# Minibinder substitutions against phosphoadenosine phosphosulfate reductase

Target, phosphoadenosine phosphosulfate reductase: MRHASRDAPRITRPGGDPLPIEIDGITTSEQIRAELAAEGKPVLLGFSRGKDSIAAWLAMREAGITVVPYHLYLVPGLRFIEDSRKFYEDFFQTPILNLPHPTLYRWLNSLLFQPPERAAVIEAAQLPEPTYEEVADMIREDLGHAGAWNADGVRAADSPNRRMAMVTHGPQRDSVRKVSIVWDWRIADVRDALKRHNCPLPPEYGWFGRSFDGLDFRFLDPIRQHAPDDYERILQWFPLADLEVFRRNLAA

Starting binder, the first reference: EEEEEEEEEIKEIIKIAIEAFKEAREEHKKSKSISTLVQLIQIYFEILDLAAALKHHNKRGFSRELAETLLKEWEENGGNAGVLEKFLNGEEEK

Here is the predicted structure of the unmutated complex.
């Protein structure tokens, strides 16, 4: 069989949709979902409320997988985040476990946007810095699901780095029980899943084109404009973030 | 005066809260559970909230002296101080 060149047209389904990505020797995401569904055990899902994690949940439901979703919050108590999380709990009729993101610990321990009155306190009261795998293990232990797979919505087509990671490590890592459950989906497959299930994106997609993911200006400034009470909540945790917004607005 | 006595009391409460946090952190090291992890972040926020109360209780607000202190400590902790420095010097460019 002859492989297509880089510039050749992609093979498509009837109706013109591109086929999922194929990587020689790597199991398709559809086959992986079928195997997990046949096993019949719950599968954890890292649910960021981003388009890919929503699509991953939809794909797992279509396959008949019992999903145990968990959400890792970057800043506690943001109303636009909590309202969105509750919306998806209702949409999927499934509770979403809500835990601190490991990045929150790292931001606090490194004094990100912290004023001097907090520095000595933070140095005296350092948070642990668990890895993603350690958090998944804590969830497995708490729920009595030892060995449960931990799914995410990571896709090879999202970037060259993501594709290289799939080539190098594959979509499943048995040693840590991690799986990229829609690894071969293209953006068209993600959009189709959302459309066929009439599943909306969270409102911050209208603000910055993606889910909330950091404390840099591209997130802070739209939050300040669209959700000022949440911006104040961010400042309660990270008071000097206000100076970052001030700095960037001066440069404009 | 009374404000200095209240500030010292808040500092003492912070010391007690830090000791409680350290105890909870040791318990989390043993348990490695979700519940103790969540407990740690809750205690941590209470400590940070008490530190903010010291700032509010001092009634300084944002001032040049405070901003200069924040700038110095931010730079010592790896922060970016360039915009804050311009603000403090009254340099406003359009």
């Amino acid at each position: 069989m002859r492989h297509a060149s880089r510039d050749a047209p992609r093979i498509t389904r009837p109706g013109g949709d591109p086929l999922p990505i194929e990587i020689d020797g790597i199991t398709t995401s559809e086959q992986i979902r079928a195997e997990l569904a046949a096993e019949g055990k719950p599968v954890l899902l890292g649910f960021s409320r981003g388009k890919d994690s929503i699509a991953a949940w939809l794909a797992m439901r279509e396959a008949g997988i019992t999903v145990v979703p968990y959400h890792l919050y970057l800043v506690p108590g943001l109303r636009f985040i909590e309202d969105s999380r509750k919306f998806y709990e209702d949409f999927f009729q499934t509770p979403i476990l809500n835990l601190p993101h490991p990045t929150l610990y790292r931001w606090l321990n490194s004094l990100l946007f912290q004023p001097p009155e907090r520095a000595a306190v933070i140095e005296a009261a350092q948070l642990p810095e668990p890895t993603y795998e350690e958090v998944a293990d804590m969830i497995r232990e708490d729920l009595g699901h030892a060995g449960a797979w931990n799914a995410d919505g990571v896709r090879a087509a999202d970037s060259p780095n993501r594709r290289m990671a799939m080539v190098t490590h594959g979509p499943q890592r048995d040693s840590v029980r991690k799986v990229s459950i829609v690894w071969d989906w293209r953006i068209a497959d993600v959009r189709d899943a959302l459309k066929r299930h009439n599943c909306p994106l969270p409102p911050e997609y209208g603000w910055f084109g993606r889910s909330f993911d950091g404390l840099d200006f591209r997130f802070l400034d739209p939050i300040r404009q669209h959700a000022p009470d949440d911006y104040e909540r961010i400042l309660q945790w990270f008071p000097l973030a206000d100076l970052e917004v001030f700095r960037r607005n001066l440069a404009a | 005066e009374e404000e200095e006595e209240e500030e010292e009391e808040i500092k003492e409460i912070i010391k007690i809260a830090i000791e409680a946090f350290k105890e909870a952190r040791e318990e989390h090291k043993k348990s490695k559970s979700i519940s103790t992890l969540v407990q740690l972040i809750q205690i941590y926020f209470e400590i940070l909230d008490l530190a903010a109360a010291l700032k509010h209780h001092n009634k300084r607000g944002f001032s040049r002296e405070l901003a200069e202190t924040l700038l110095k400590e931010w730079e010592e902790n790896g922060g970016n101080a360039g915009v804050l420095e311009k603000f403090l010097n009254g340099e406003e460019e359009k």

All structures and binding outcomes here were predicted in silico, not measured.

## Mutant 1: K22A, A51P

Given K22A and A51P, binding was predicted to stay about level. In binder helix 1, K22 had only grazed target A124, and alanine made no lasting contact. In helix 2, A51 had brushed target E117 and R118, whereas proline packed against target V121. Binder R25 gained a hydrogen bond to the target A125 backbone, and binder D49 a salt bridge with target R118. These additions brought no net benefit, and the reference was unchanged.

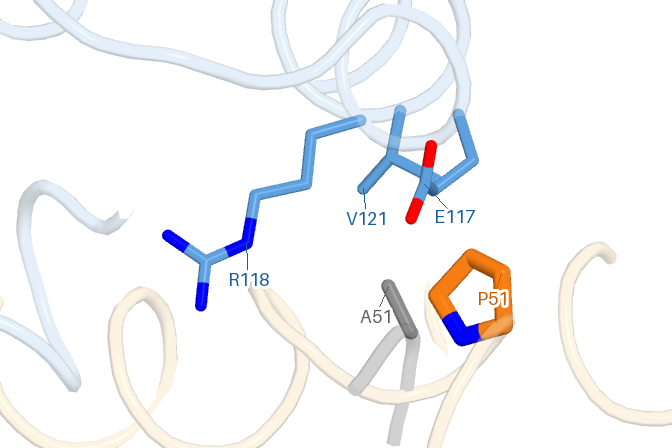
A51P beside target E117, R118 and V121, with the old side chain gray, the new one orange and target residues blue. These views use one predicted model apiece and draw its polar contacts as dashes; a bond that most other predictions lack is treated as absent in the text.

## Mutant 2: V38T, I41L

For V38T and I41L, the model expected binding to rise. Both lay in helix 2. T38, like the valine before it, stayed at the edge of contact, near target Y73 and P100. L41 kept isoleucine's packing against target P100, L104, Y105 and W237, and exchanged L127 for Y73 as the pose shifted. Leucine branches farther from the backbone and may have fitted this hydrophobic pocket better, although neither substitution was tested alone. This mutant became the reference.

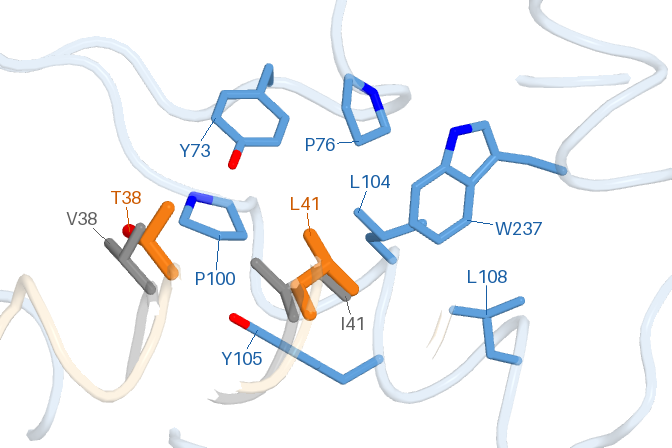
I41L and V38T with target Y73, P100, L104, Y105 and W237.

## Mutant 3: A51R, R64T, E93V

The next set was A51R, R64T and E93V, which sharply worsened predicted binding. A51 had lightly touched target E117 and V121, but arginine found no stable partner. Binder positions 64, in helix 3, and 93, in a loop, had none before or after. The binder moved: its F21 and R25 lost target Q126, R25 bonded to the A124 and A125 backbone instead, and its I47 left target V121. A long, charged side chain at 51 may have disturbed the fit. The reference was retained.

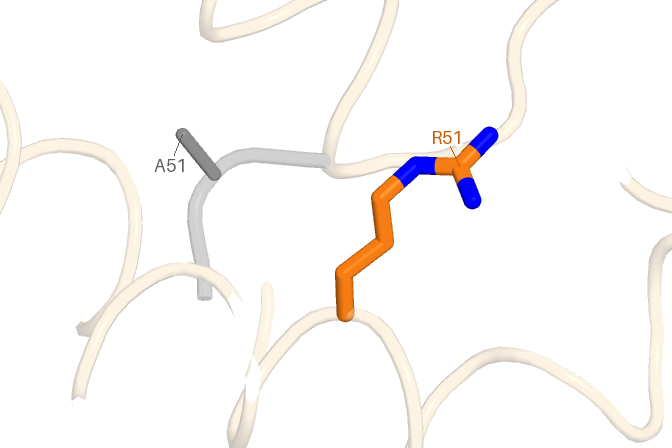
A51R, with the old binder laid onto the new pose and no target residue near enough to draw.

## Mutant 4: I18E, K55Q, F87V

Carrying I18E, K55Q and F87V, the binder was predicted to attach far less firmly. No reliable pose emerged, so only the old contacts could be read. Binder I18 had packed against target V121, a poor partner for charged glutamate. Binder K55 had rested on target E117, whose charge glutamine could not complement. F87, in helix 4, had made no persistent target contact, but shrinking it might have loosened the binder's fold. None was carried forward.

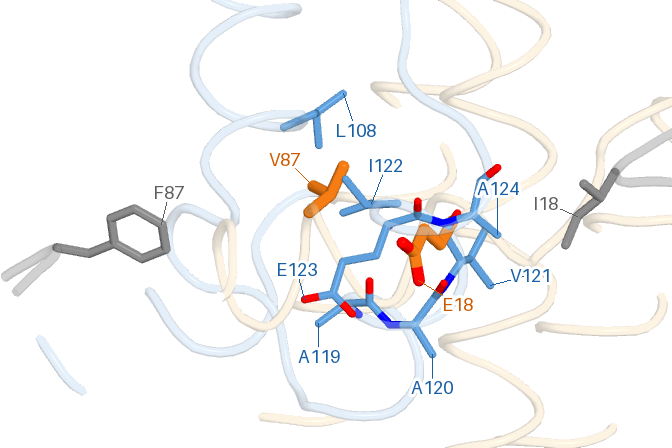
F87V and I18E, with the mutant laid onto the earlier design's pose, near target V121, I122 and A124.

## Mutant 5: Y44L, W74R, G79L

With Y44L, W74R and G79L, predicted binding rose sharply. Y44, in helix 2, had packed against target I122, A125 and L127 and hydrogen-bonded to the A125 backbone. Leucine kept only L127, the pose shifted, and binder F21 lost target Q126. Positions 74, in helix 3, and 79, in a loop, made no lasting target contact in either form. The contacts did not explain the gain; a smaller residue at 44 may have let the helix settle, or the other substitutions may have helped the fold. All three entered the reference.

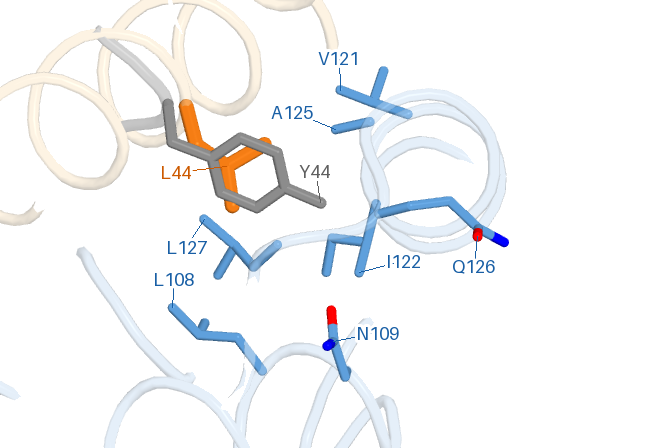
Y44L with target L108, I122, A125 and L127.

## Mutant 6: L40I, L41H, L48W

For L40I, L41H and L48W, all in helix 2, the model expected a steep fall in binding. I40 kept target P128 and added L127. H41 hydrogen-bonded to target Y73 and reached P76, but lost L104. W48 gained target L108 and W237 while giving up V121. In the altered pose, binder F21 left target L127, R25 lost its bond to target Q126, and L37 left target P130. Polar histidine in a hydrophobic pocket and bulky tryptophan were both plausible causes. The reference stood.

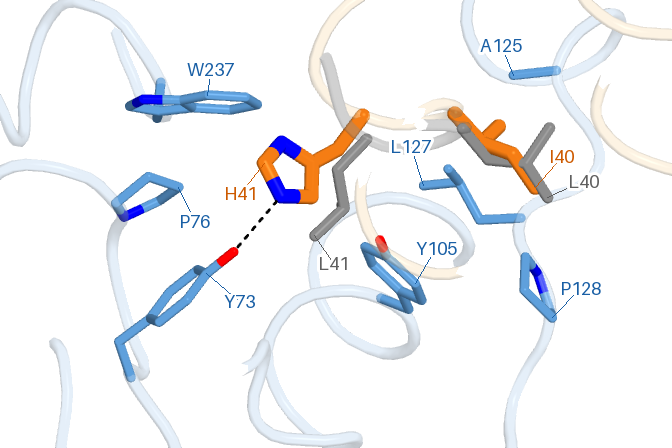
L41H and L40I with target Y73, P76, Y105, L127, P128 and W237.

## Mutant 7: R25S, L44F, F45W

Next came R25S, L44F and F45W, which worsened predicted binding. Binder R25 had packed on target Q126 and hydrogen-bonded to the backbone of A125 and Q126; the short serine kept none of this. F44 added target L108, I122 and A125 to leucine's L127 contact, while W45 packed on target Q236 and W237 as phenylalanine had. The pose changed and binder L48 lost target V121. The extra aromatic packing apparently did not offset the losses, and the mutant was dropped.

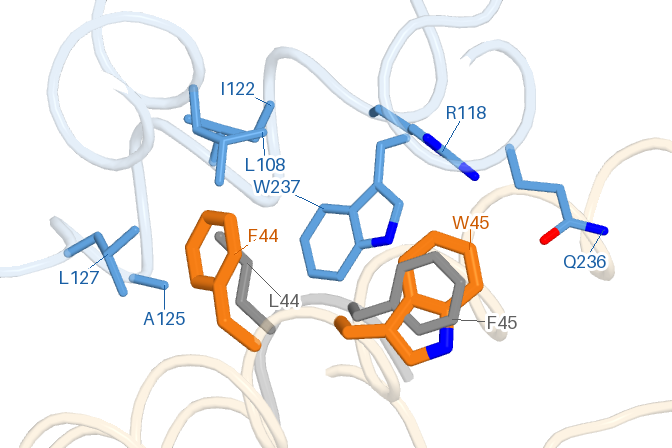
L44F and F45W with target L108, I122, A125, L127, Q236 and W237.

## Mutant 8: H28Y, I34L

Carrying H28Y and I34L, the binder was predicted to attach about as firmly as the reference. In helix 1, Y28 kept histidine's contact with target P128 and also reached M138. In helix 2, L34 retained target L99, M138 and I139 but lost D142, and the pose shifted. A gain and a loss may have cancelled, or both substitutions may have mattered little. Neither was adopted.

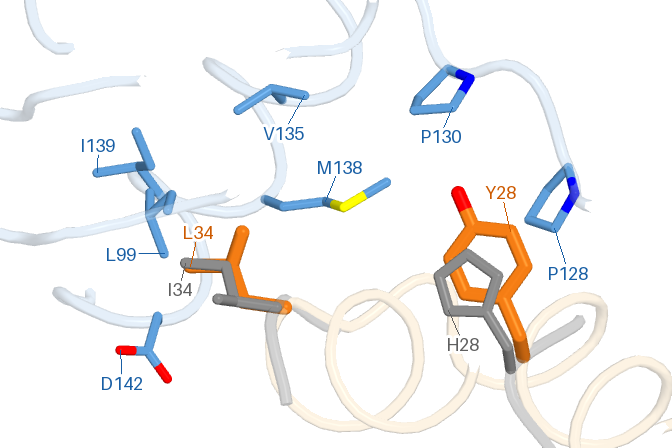
I34L and H28Y with target L99, P128, M138, I139 and D142.

## Mutant 9: L40V, L41P, F45L

Given L40V, L41P and F45L, predicted binding dropped steeply. The model could not place the binder with confidence. In the reference, L40 had packed on target P128, L41 on P100, L104, Y105 and W237, and F45 on Q236 and W237. All three replacements were smaller, and proline, lacking a backbone amide hydrogen, probably disrupted helix 2 in the middle of the interface. The reference was kept.

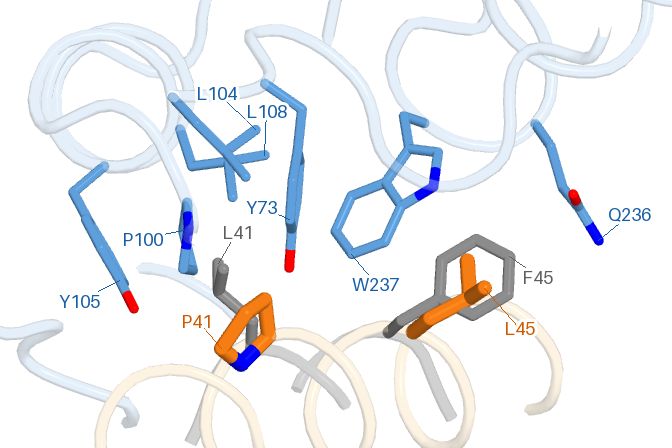
L41P and F45L with target P100, L104, Y105, Q236 and W237.

## Mutant 10: N77E, G78N

For N77E and G78N, the model expected binding to roughly hold. These binder positions, at the end of helix 3 and in the following loop, had no stable target contacts before or after. The pose moved, but the added charge and side chain were apparently tolerated. The reference remained the same.

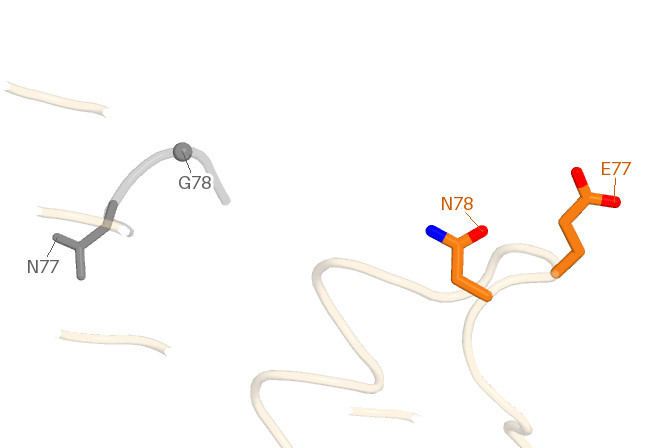
G78N and N77E, with the old binder laid onto the new pose and no target residue close enough to show.

## Mutant 11: T38W, K55L

The following pair was T38W and K55L, which greatly worsened predicted binding. Despite its size, W38 only skimmed target Y73 and Y105 and lost threonine's light contact with P100. Binder K55 had packed on target E117 and formed a salt bridge with it; uncharged leucine merely brushed it. As the binder shifted, its I18 lost target A124, R25 exchanged its bond to target Q126 for one to A124, and I47 lost target V121. Bulk at 38 or lost charge at 55 could have been responsible. Neither was kept.

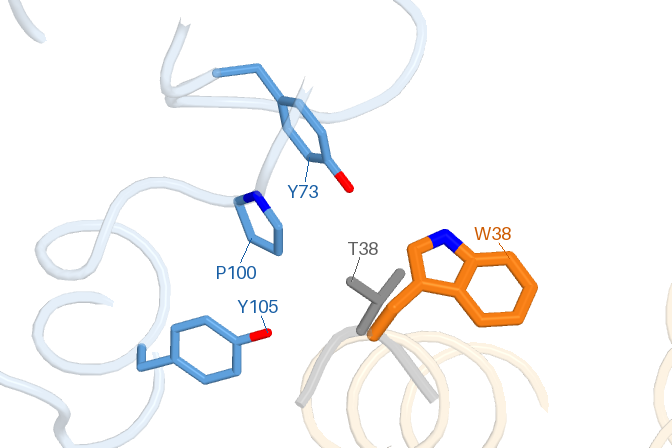
T38W with target Y73, P100 and Y105.

## Mutant 12: L44V, A52P, K55A

Carrying L44V, A52P and K55A, the binder was predicted to attach much less firmly. V44 still packed on target L127, and P52, like alanine, only grazed target R118. A55 stayed against target E117 but could not form the salt bridge. In the new pose, the backbone of binder L48 hydrogen-bonded to target R118, and binder H28 lost target P128. Besides the missing charge, valine and proline both favor helices less than the residues they replaced, which may have weakened helix 2. The reference was unchanged.

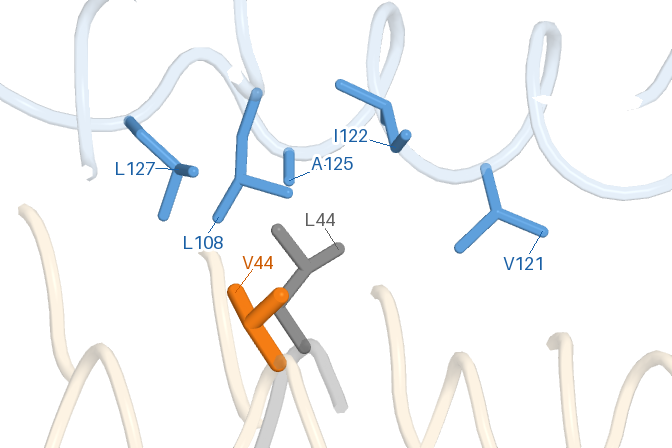
L44V with target L108, I122, A125 and L127.

## Mutant 13: F21L, R25Q

With F21L and R25Q, both in helix 1, predicted binding dropped sharply. L21 kept target A125 but no longer reached L127. Q25 hydrogen-bonded to the backbone of target A124 and A125, where arginine had engaged A125 and Q126. The pose shifted, with binder L37 moving from target P130 to P128 and binder L40 gaining target L127. The shorter side chains seemed unable to hold this target loop in the same way. The mutant was set aside.

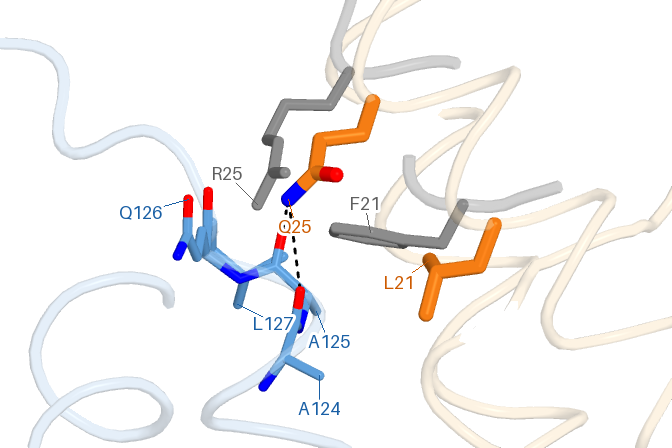
R25Q and F21L with target A124, A125, Q126 and L127.

## Mutant 14: H28Y, A52D

For H28Y and A52D, the model expected binding to rise. Y28 again added target M138 to the P128 contact, and the pose shifted. Binder A52 had only brushed target R118, whereas aspartate formed a salt bridge with it, despite lying near the like-charged target E117. Since H28Y had given no net gain alongside I34L, the salt bridge was an attractive explanation, but neither substitution was isolated. This mutant became the reference.

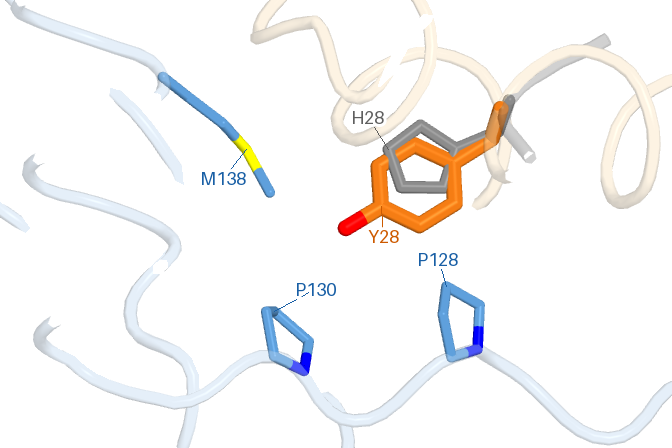
H28Y with target P128, P130 and M138.

## Final design and target preferences

The best design was mutant 14, with far better predicted binding than the start and a confidently modelled interface. It carried H28Y, V38T, I41L, Y44L, A52D, W74R and G79L.

Final binder: EEEEEEEEEIKEIIKIAIEAFKEAREEYKKSKSISTLTQLLQILFEILDLADALKHHNKRGFSRELAETLLKEREENGLNAGVLEKFLNGEEEK

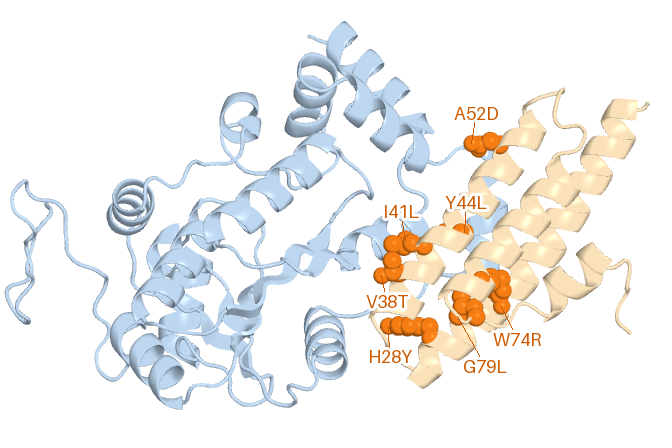
The final complex, with the target pale blue, the binder pale orange and side chains that differ from the start as orange spheres.

The predictions favored a largely hydrophobic face on binder helix 2. At its center, L41 sat among target P100, L104, Y105 and W237, with F45 on Q236 and W237. Binder I34 and L37 covered the surface around target M138, L40 and L44 met P128 and L127, and I47 and L48 met V121. At 44, the leucine design outperformed those with tyrosine, phenylalanine or valine, always with other substitutions involved.

On helix 1, the predictions favored hydrophobic I18 against target V121 and A124, aromatic F21 and Y28 against L127 and M138 respectively, and a long hydrogen-bond donor, R25, reaching the A125 and Q126 backbone. At the charged edge, they favored an acid at binder 52 facing target R118 and lysine at 55 beside target E117, although K55 showed only packing in the final model.

Judging from combined substitutions, the predictions argued against charge at 18, histidine at 41, proline at 41 or 52, bulky residues at 38, 48 or 51, shorter ones at 21 or 25, and neutral ones at 55. Additional contacts alone did not reliably improve predicted binding.